The target is a DUF4304 domain-containing protein from Bacilli.

Target sequence: MASERDEMIKALKMILIPLLREKGFKGSFPHFRRKLTNRIDLISFFFDRYGGGFTVEIGASPSNGFTIKGGPHIPPNKVNTTHHVPQTWLEPFEGHDSFRYDEEPVPDDIYEKLAYEVVSLLPKAEEWWNSDKIARIIEKKTKQQGYINFD

Starting binder sequence: MIPEEDKEEMKEAVEIAKEALKKLKATKTKISIKGNGVEAIGESKKKGKVKIRIHFFDRRIKAYFYEDKGKLRVLSAPDADKMKAKISKVLLEL

The two are predicted to dock like this:
């Protein structure tokens, strides 16, 4: 018997992930990256440890990856929202940060419903990635976080 | 429904949240245990209304710090001990 988490992931893989790939995202569940000239767009899925729901986080990274001051360089193909990059999350309802499949009564098609709900929020994710605020933050980080090649 | 070893991480999350509110000198505090974490709210003279949420994901603990002006800090750690260290460092910078 597949777990609720496995059913939810199956629905995301069937409904959402193909659309992300069509939009240029690459990677494998739960971390996807869309590499652009000036930045990397990030989307990641975090499932509750004790079940019941998940969170969709979006973020952005300089195009060459992310370097923690005094720490390791995270290359472009490994950066995700667990790193200290500008990030936020998708809200299924205003003020809510979790997609729930444990709230009774649970519809028979809850997993598909939630996957389509994430799809419906992709335009807001695009607005966030393309915002002037994110562009300025990424530009600043790109200049500051270059390589340890300055004297 | 929470495994015994994870009950200890929940207790640690509560203590981390209490310590954070104390260091912020927050008043009107409330700490709520949720199924997957802890939510702590209060009012800080310096920061206004604050909310600290510590959430357990299947491979990470994440901490979210909300302030009145909508500023958000997000910390990620593999366990509660490392999260406590990160939170302590952030609170020293306030």
């Amino acid at each position: 018997m597949a777990s609720e988490r496995d059913e939810m992931i199956k629905a995301l893989k069937m409904i959402l992930i193909p659309l992300l790939r069509e939009k240029g995202f690459k990677g494998s569940f739960p971390h996807f990256r869309r590499k652009l000239t000036n930045r990397i767009d990030l989307i990641s899925f975090f499932f509750d440890r004790y079940g019941g729901g998940f969170t969709v986080e979006i973020g952005a990274s300089p195009s060459n990856g992310f370097t923690i001051k005094g720490g390791p360089h995270i290359p472009p193909n490994k950066v995700n929202t667990t790193h200290h990059v500008p990030q936020t999350w998708l809200e299924p309802f205003e003020g809510h940060d979790s997609f729930r499949y444990d709230e009774e009564p649970v519809p028979d098609d809850i997993y598909e419903k939630l996957a389509y709900e994430v799809v419906s929020l992709l335009p807001k994710a695009e607005e966030w990635w393309n915002s002037d605020k994110i562009a300025r933050i990424i530009e600043k980080k790109t200049k500051q976080q270059g390589y340890i090649n300055f004297d | 429904m929470i495994p015994e070893e994870d009950k200890e991480e929940m207790k640690e999350a509560v203590e981390i949240a209490k310590e954070a509110l104390k260091k912020l000198k927050a008043t009107k505090t409330k700490i709520s245990i949720k199924g997957n974490g802890v939510e702590a709210i209060g009012e800080s003279k310096k920061k206004g209304k604050v909310k600290i949420r510590i959430h357990f994901f299947d491979r990470r603990i994440k901490a979210y710090f909300y302030e009145d002006k909508g500023k958000l800090r997000v910390l990620s750690a593999p366990d509660a001990d490392k999260m406590k260290a990160k939170i302590s460092k952030v609170l020293l910078e306030l």

All structures and binding outcomes here were predicted by computer, and none was measured.

The first step put aspartate in place of the binder's Asn36 and tryptophan in place of its Phe57. Asn36 had hydrogen-bonded to the target's Asp48 and the backbone of Arg49, Tyr50 and Gly51, while Phe57 lay against the target's Phe46, Phe47 and Thr55. Together the mutations severely impaired predicted binding, and the starting design remained the reference, the best so far. No reliable bound structure emerged. A carboxylate beside Asp48 and an oversized ring were both plausible causes.

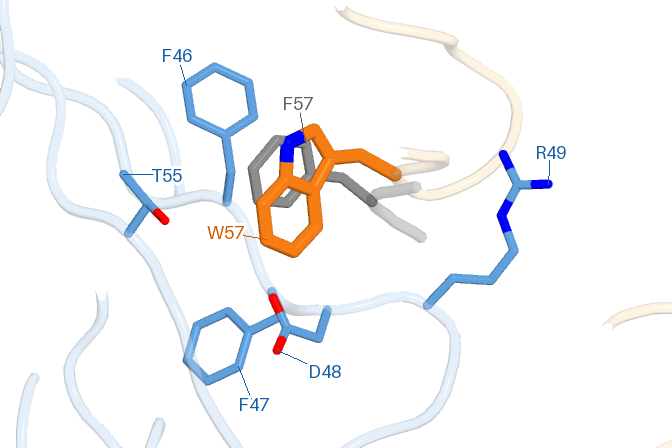
Tryptophan (orange) in place of Phe57 (gray), with the variant laid onto the earlier pose beside target Phe46 to Arg49 and Thr55 (blue). The close-ups each come from a single predicted structure, whose polar contacts are dashed; the text goes by what most predictions agree on, which may be fewer bonds.

Next came valine in place of the binder's Arg60, a strand residue that rested on the target's Thr82. This strengthened predicted binding, and the variant became the reference. Val60 packed against the target's Phe46, as the binder's Lys62 now did too, though that lysine lost a hydrogen bond to the target's Gln87. A compact hydrophobic group probably suited the aromatic surface better than a long, charged one.

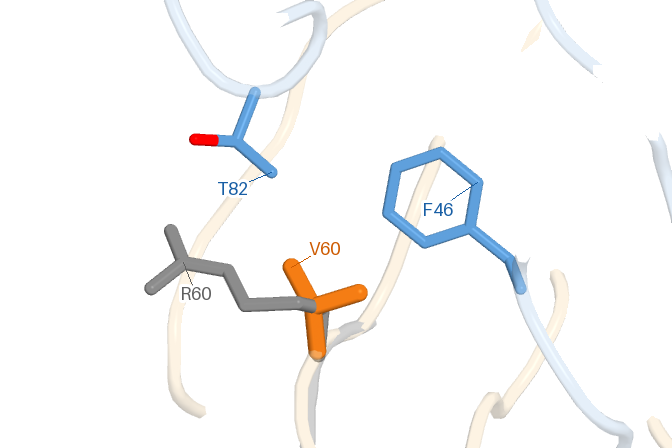
Valine in place of Arg60, with target Phe46 and Thr82.

Tryptophan in place of the binder's Phe57 was then tried alone, against the target's Phe46, Phe47 and Thr55. Predicted binding was greatly reduced, and the mutation was dropped. The indole kept those contacts and reached the target's Asp48, but the binder's Asn36 lost its bonds to the backbone of target Arg49 and Tyr50. The larger ring seemed to fit only at the expense of that neighboring network.

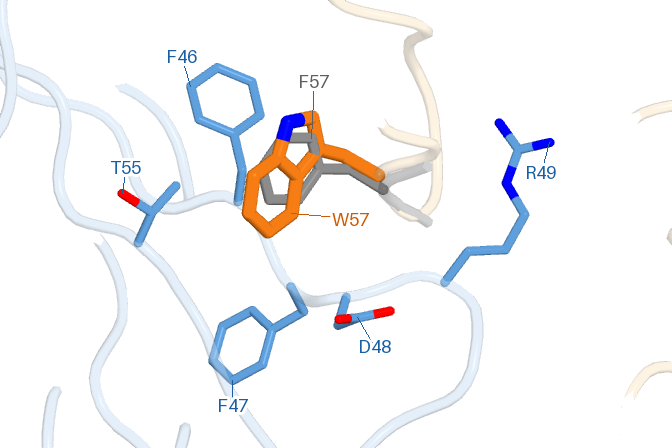
Tryptophan in place of Phe57, with target Phe46 to Arg49 and Thr55.

The following step put asparagine in place of the binder's Lys71, which in the reference hydrogen-bonded to the target's Thr88 and the backbone of Trp89 and leaned on Trp89. Computed affinity hardly moved, and the lysine stayed. Asn71 made no lasting contact, and the binder's Val74 came away from Trp89, so these interactions apparently contributed little.

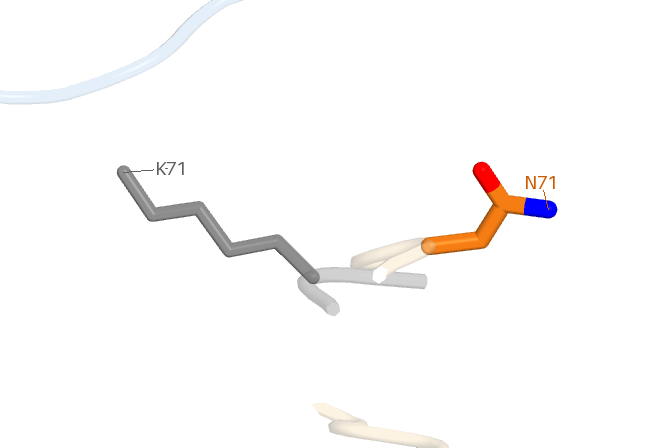
Asparagine in place of Lys71, with the old binder laid onto the new pose and no target residue near enough to draw.

Lysines then went in place of the binder's Gly35, a loop residue that grazed the target's Tyr50, and His55, a strand residue hydrogen-bonded to the target's Asp48. This binder was predicted to outbind the reference and replaced it. Lys35 lay along Tyr50 and bonded to its backbone, and Lys55 formed a salt bridge with the target's Asp97, despite the target's Arg100 nearby. The binder's Tyr64 and Tyr66 also gained contacts with target Thr55 and Trp89, respectively. Either lysine, or both, could have supplied the gain.

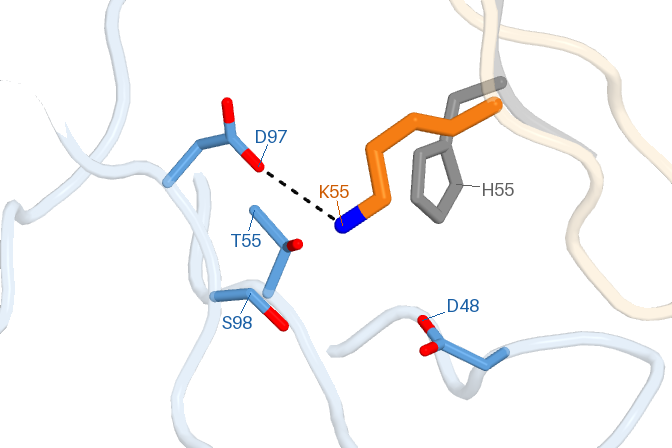
Lysine in place of His55, with target Asp48, Thr55, Asp97 and Ser98.

The next pair was tyrosine in place of the binder's Phe56, which paired backbone to backbone with the target's Arg49, and histidine in place of Phe57, its neighbor on the target's Phe46 and Phe47. Predicted affinity fell, and neither was kept. Tyr56 reproduced the old contacts, whereas His57 gained a bond to the Phe47 backbone but no longer packed on target Asp48 or Thr55. The smaller, more polar ring was the likelier cause, though it was not tested alone.

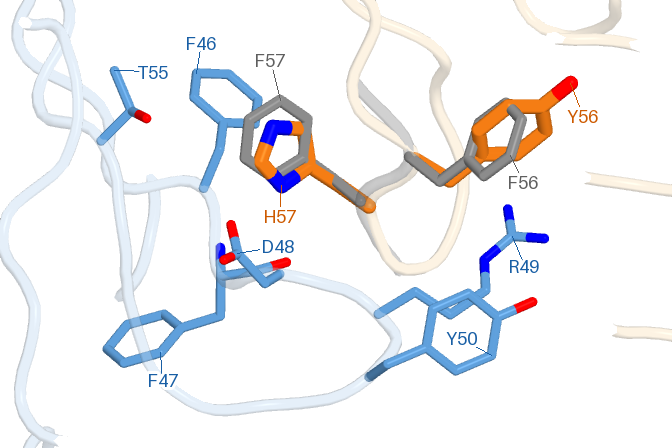
Tyrosine in place of Phe56 and histidine in place of Phe57, with target Phe46 to Tyr50 and Thr55.

Valine was then put in place of the binder's Lys62, which lay across the target's Phe46 and formed a salt bridge with its Glu57. The mutation sharply impaired modelled binding and was discarded. Val62 only brushed the target's Thr82, and the binder's Lys35 and Asn36 lost bonds to the target backbone. Lysine had probably served twice here, offering an aliphatic stem to the ring and a charge to the carboxylate.

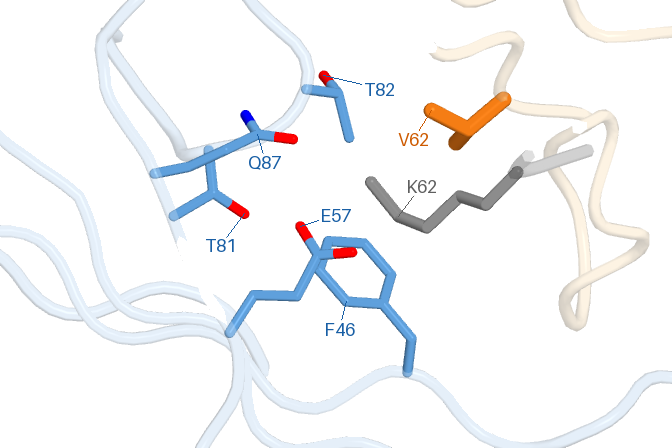
Valine in place of Lys62, with target Phe46, Glu57, Thr81, Thr82 and Gln87.

Another step put arginine in place of the binder's Lys35, on the target's Tyr50, and valine in place of Arg53, which was salt-bridged to the target's Asp97. These weakened predicted binding, so the reference stood. Arg35 stayed on Tyr50 and moved its backbone bond to the target's Gly51, while Val53 scarcely reached Asp97. The lost charge pair seemed the simpler explanation, although arginine may have shared the cost.

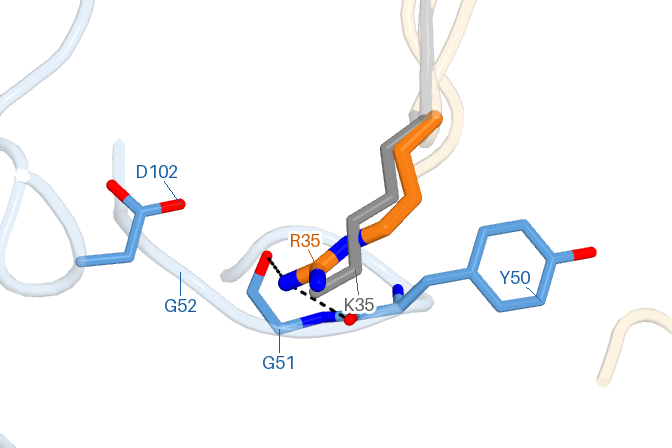
Arginine in place of Lys35, with target Tyr50, Gly51, Gly52 and Asp102.

Histidines followed in place of the binder's Lys55 and Lys62, the salt-bridge partners of the target's Asp97 and Glu57. Computed binding was much reduced, and both lysines were retained. His55 made only glancing contact with target Asp97 and Ser98, and His62 kept Phe46 but offered Glu57 just a hydrogen bond. Shorter and mostly neutral, histidine was presumably a poor substitute opposite these acids.

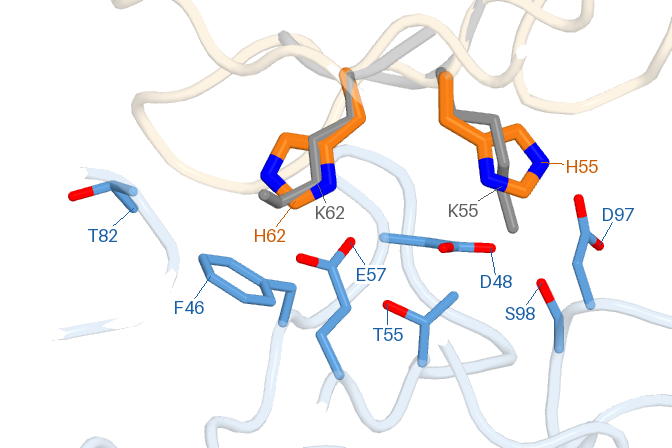
Histidines in place of Lys55 and Lys62, with target residues including Phe46, Glu57 and Asp97.

Valine in place of the binder's Lys51 changed a strand residue that hydrogen-bonded to the backbone of the target's Gly95. Predicted affinity stayed about level, and the reference was unchanged. Val51 found no consistent partner, suggesting that the bond was dispensable.

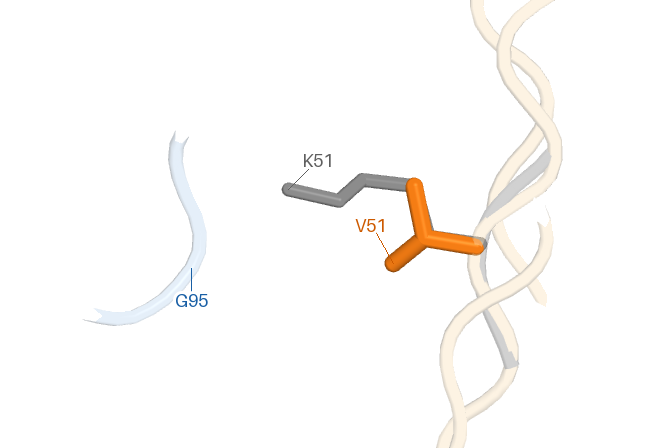
Valine in place of Lys51, with target Gly95.

The next step put valine in place of the binder's Asn36, with its bonds to the target's loop from Asp48 to Gly51, and isoleucine in place of Phe57, on the target's Phe46 and Phe47. This binder was predicted to fall far short of the reference and was set aside. Val36 could make no side-chain hydrogen bonds and only skimmed Asp48. Ile57 still met both rings but lost target Asp48 and Thr55, and the binder's Lys35 and Val60 left target Tyr50 and Phe46, respectively. Either mutation could have loosened this region.

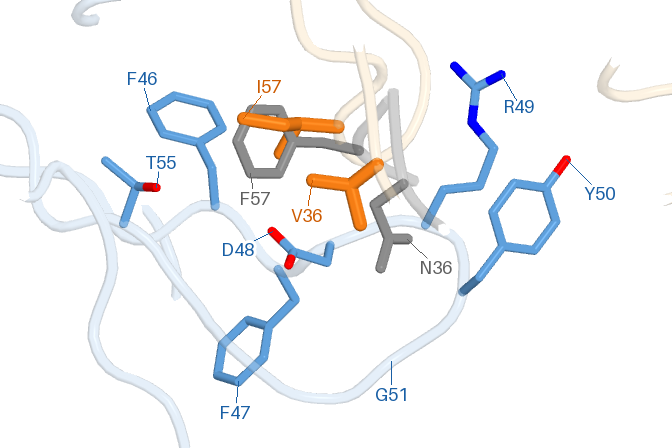
Valine in place of Asn36 and isoleucine in place of Phe57, with target Phe46 to Gly51 and Thr55.

Threonine then went in place of the binder's Ile41, which had no regular target contact, and glutamate in place of Asp58, which bridged to the target's Arg5 and paired with the backbone of its Phe47. Predicted affinity was essentially unchanged, and neither was carried forward. Thr41 stayed out of the interface, while Glu58 kept both interactions and added some packing. Either acid appeared adequate.

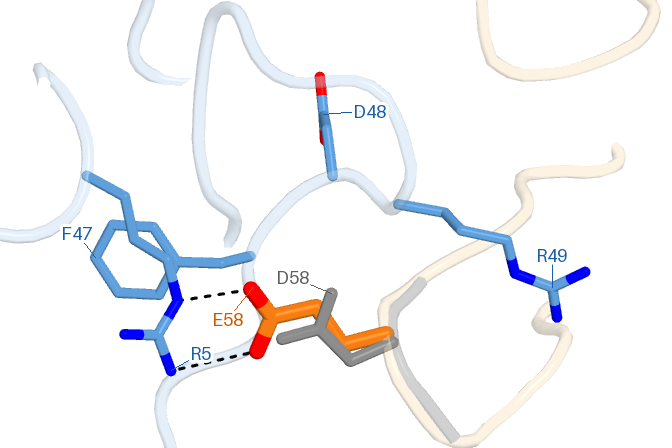
Glutamate in place of Asp58, with target Arg5, Phe47, Asp48 and Arg49.

A further step put phenylalanine in place of the binder's Lys35, on the target's Tyr50, and methionine in place of Lys71, beside the target's Thr88, Trp89 and Glu91. The pair impaired modelled binding and was not kept. The binder shifted, with Phe35 meeting the target's Arg100 and Met71 its Gln87, and the binder's Asn36 lost bonds to the Tyr50 and Gly51 backbone. Since asparagine had been tolerated at position 71, suspicion fell more on Phe35, although methionine was not ruled out.

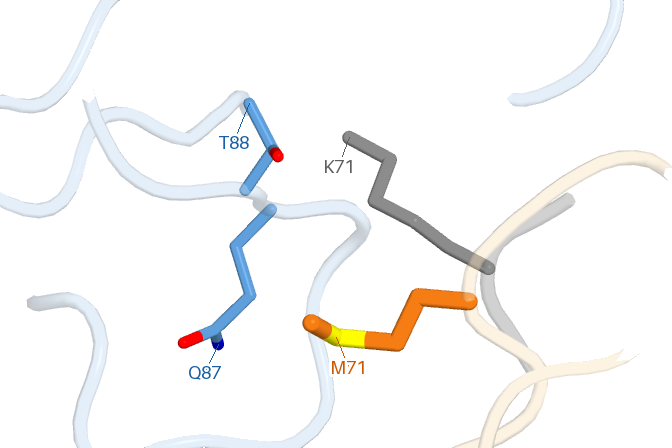
Methionine in place of Lys71, with the old binder laid onto the new pose beside target Gln87 and Thr88.

Next were tyrosine in place of the binder's Lys55 and arginine in place of Lys62, again the partners of target Asp97 and Glu57. These weakened predicted binding, and the reference held. Tyr55 traded its salt bridge for a hydrogen bond and packed on the target's Trp89, while Arg62 kept its bridge and added bonds to target Thr81 and Gln87. The pose shifted, however, and the binder's Lys35 left the target's Tyr50. The bulkier groups may have gained local contacts at the cost of the overall fit.

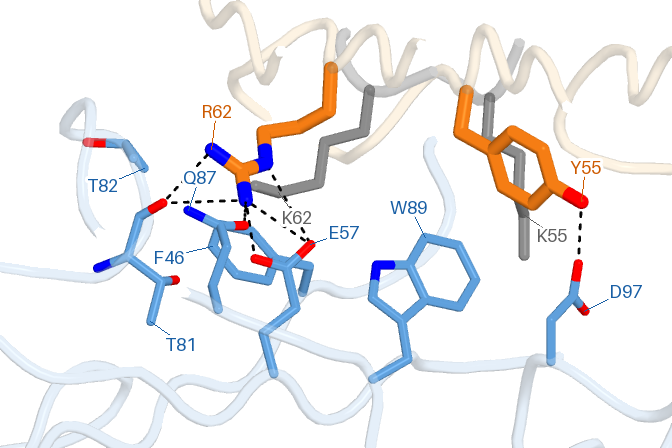
Tyrosine in place of Lys55 and arginine in place of Lys62, with target residues including Glu57, Gln87, Trp89 and Asp97.

Tryptophan then went in place of the binder's Asp6, which hydrogen-bonded to the target's Tyr50, and aspartate in place of Phe57, on the target's Phe46 and Phe47. Predicted binding was drastically reduced, and both were dropped. No dependable complex was obtained. A charge against those rings would probably be costly, but the effect of Trp6 could not be separated.

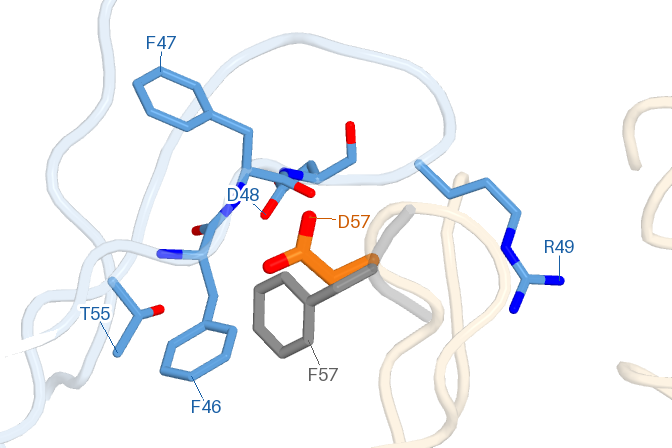
Aspartate in place of Phe57, with the variant laid onto the earlier pose beside target Phe46 to Arg49 and Thr55.

Histidine was put in place of the binder's Met10, a helix residue with no persistent target contact, and alanine in place of Val74, which touched the target's Gln87 and Trp89. Computed affinity rose, and this became the reference. Ala74 kept both contacts, and His10 only grazed the target's Tyr50. That tyrosine lost the binder's Asp6 but gained its Glu9 and Phe56. The contacts did not clearly explain the gain or assign it to either mutation.

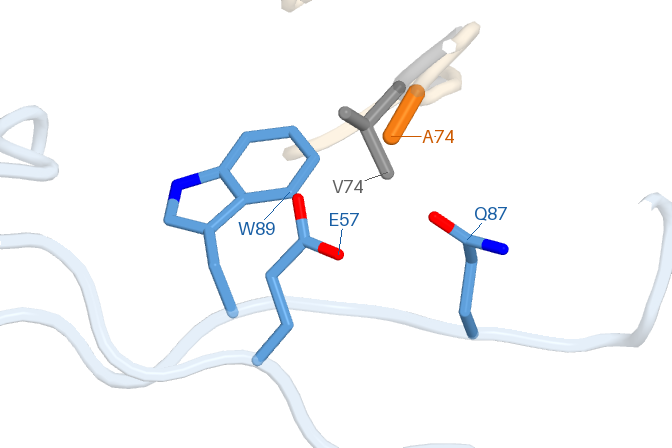
Alanine in place of Val74, with target Glu57, Gln87 and Trp89.

That design was the best overall, carrying His10, Lys35, Lys55, Val60 and Ala74. It had a confidently modelled interface and was predicted to bind far better than the starting binder.

Final binder sequence: MIPEEDKEEHKEAVEIAKEALKKLKATKTKISIKKNGVEAIGESKKKGKVKIRIKFFDRVIKAYFYEDKGKLRALSAPDADKMKAKISKVLLEL

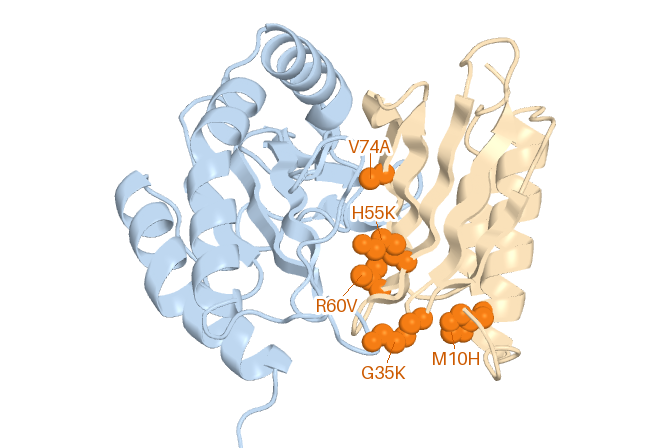
The final complex, with the target pale blue, the binder pale orange and the side chains that differ from the start as orange spheres.

For this target, the predictions favored a binder whose residues 56 to 58 paired with the target backbone at Phe47 and Arg49. They favored phenylalanine at binder position 57 and a small hydrophobe at 60, both against the target's Phe46, with Asn36 bonding to the target's loop from Asp48 to Gly51 and Lys35 lying on its Tyr50. Around these they preferred complementary charges on the binder: Lys62 for the target's Glu57, Arg53 and Lys55 for its Asp97, and either acid at 58 for its Arg5. The binder's Tyr64 and Tyr66 covered the target's Trp89 but were never varied, while alanine sufficed at 74 and the hydrogen bonds from 51 and 71 seemed optional.

The predictions argued most directly against a larger ring at binder position 57 or a short, uncharged residue at 62. On the evidence of paired mutations, they also disfavored polar or branched replacements at 57, replacing Asn36, removing the charge at 53 or 55, and added bulk at 35. Extra contacts generally did not help when they came with a loosened hold on the target's loop around Tyr50.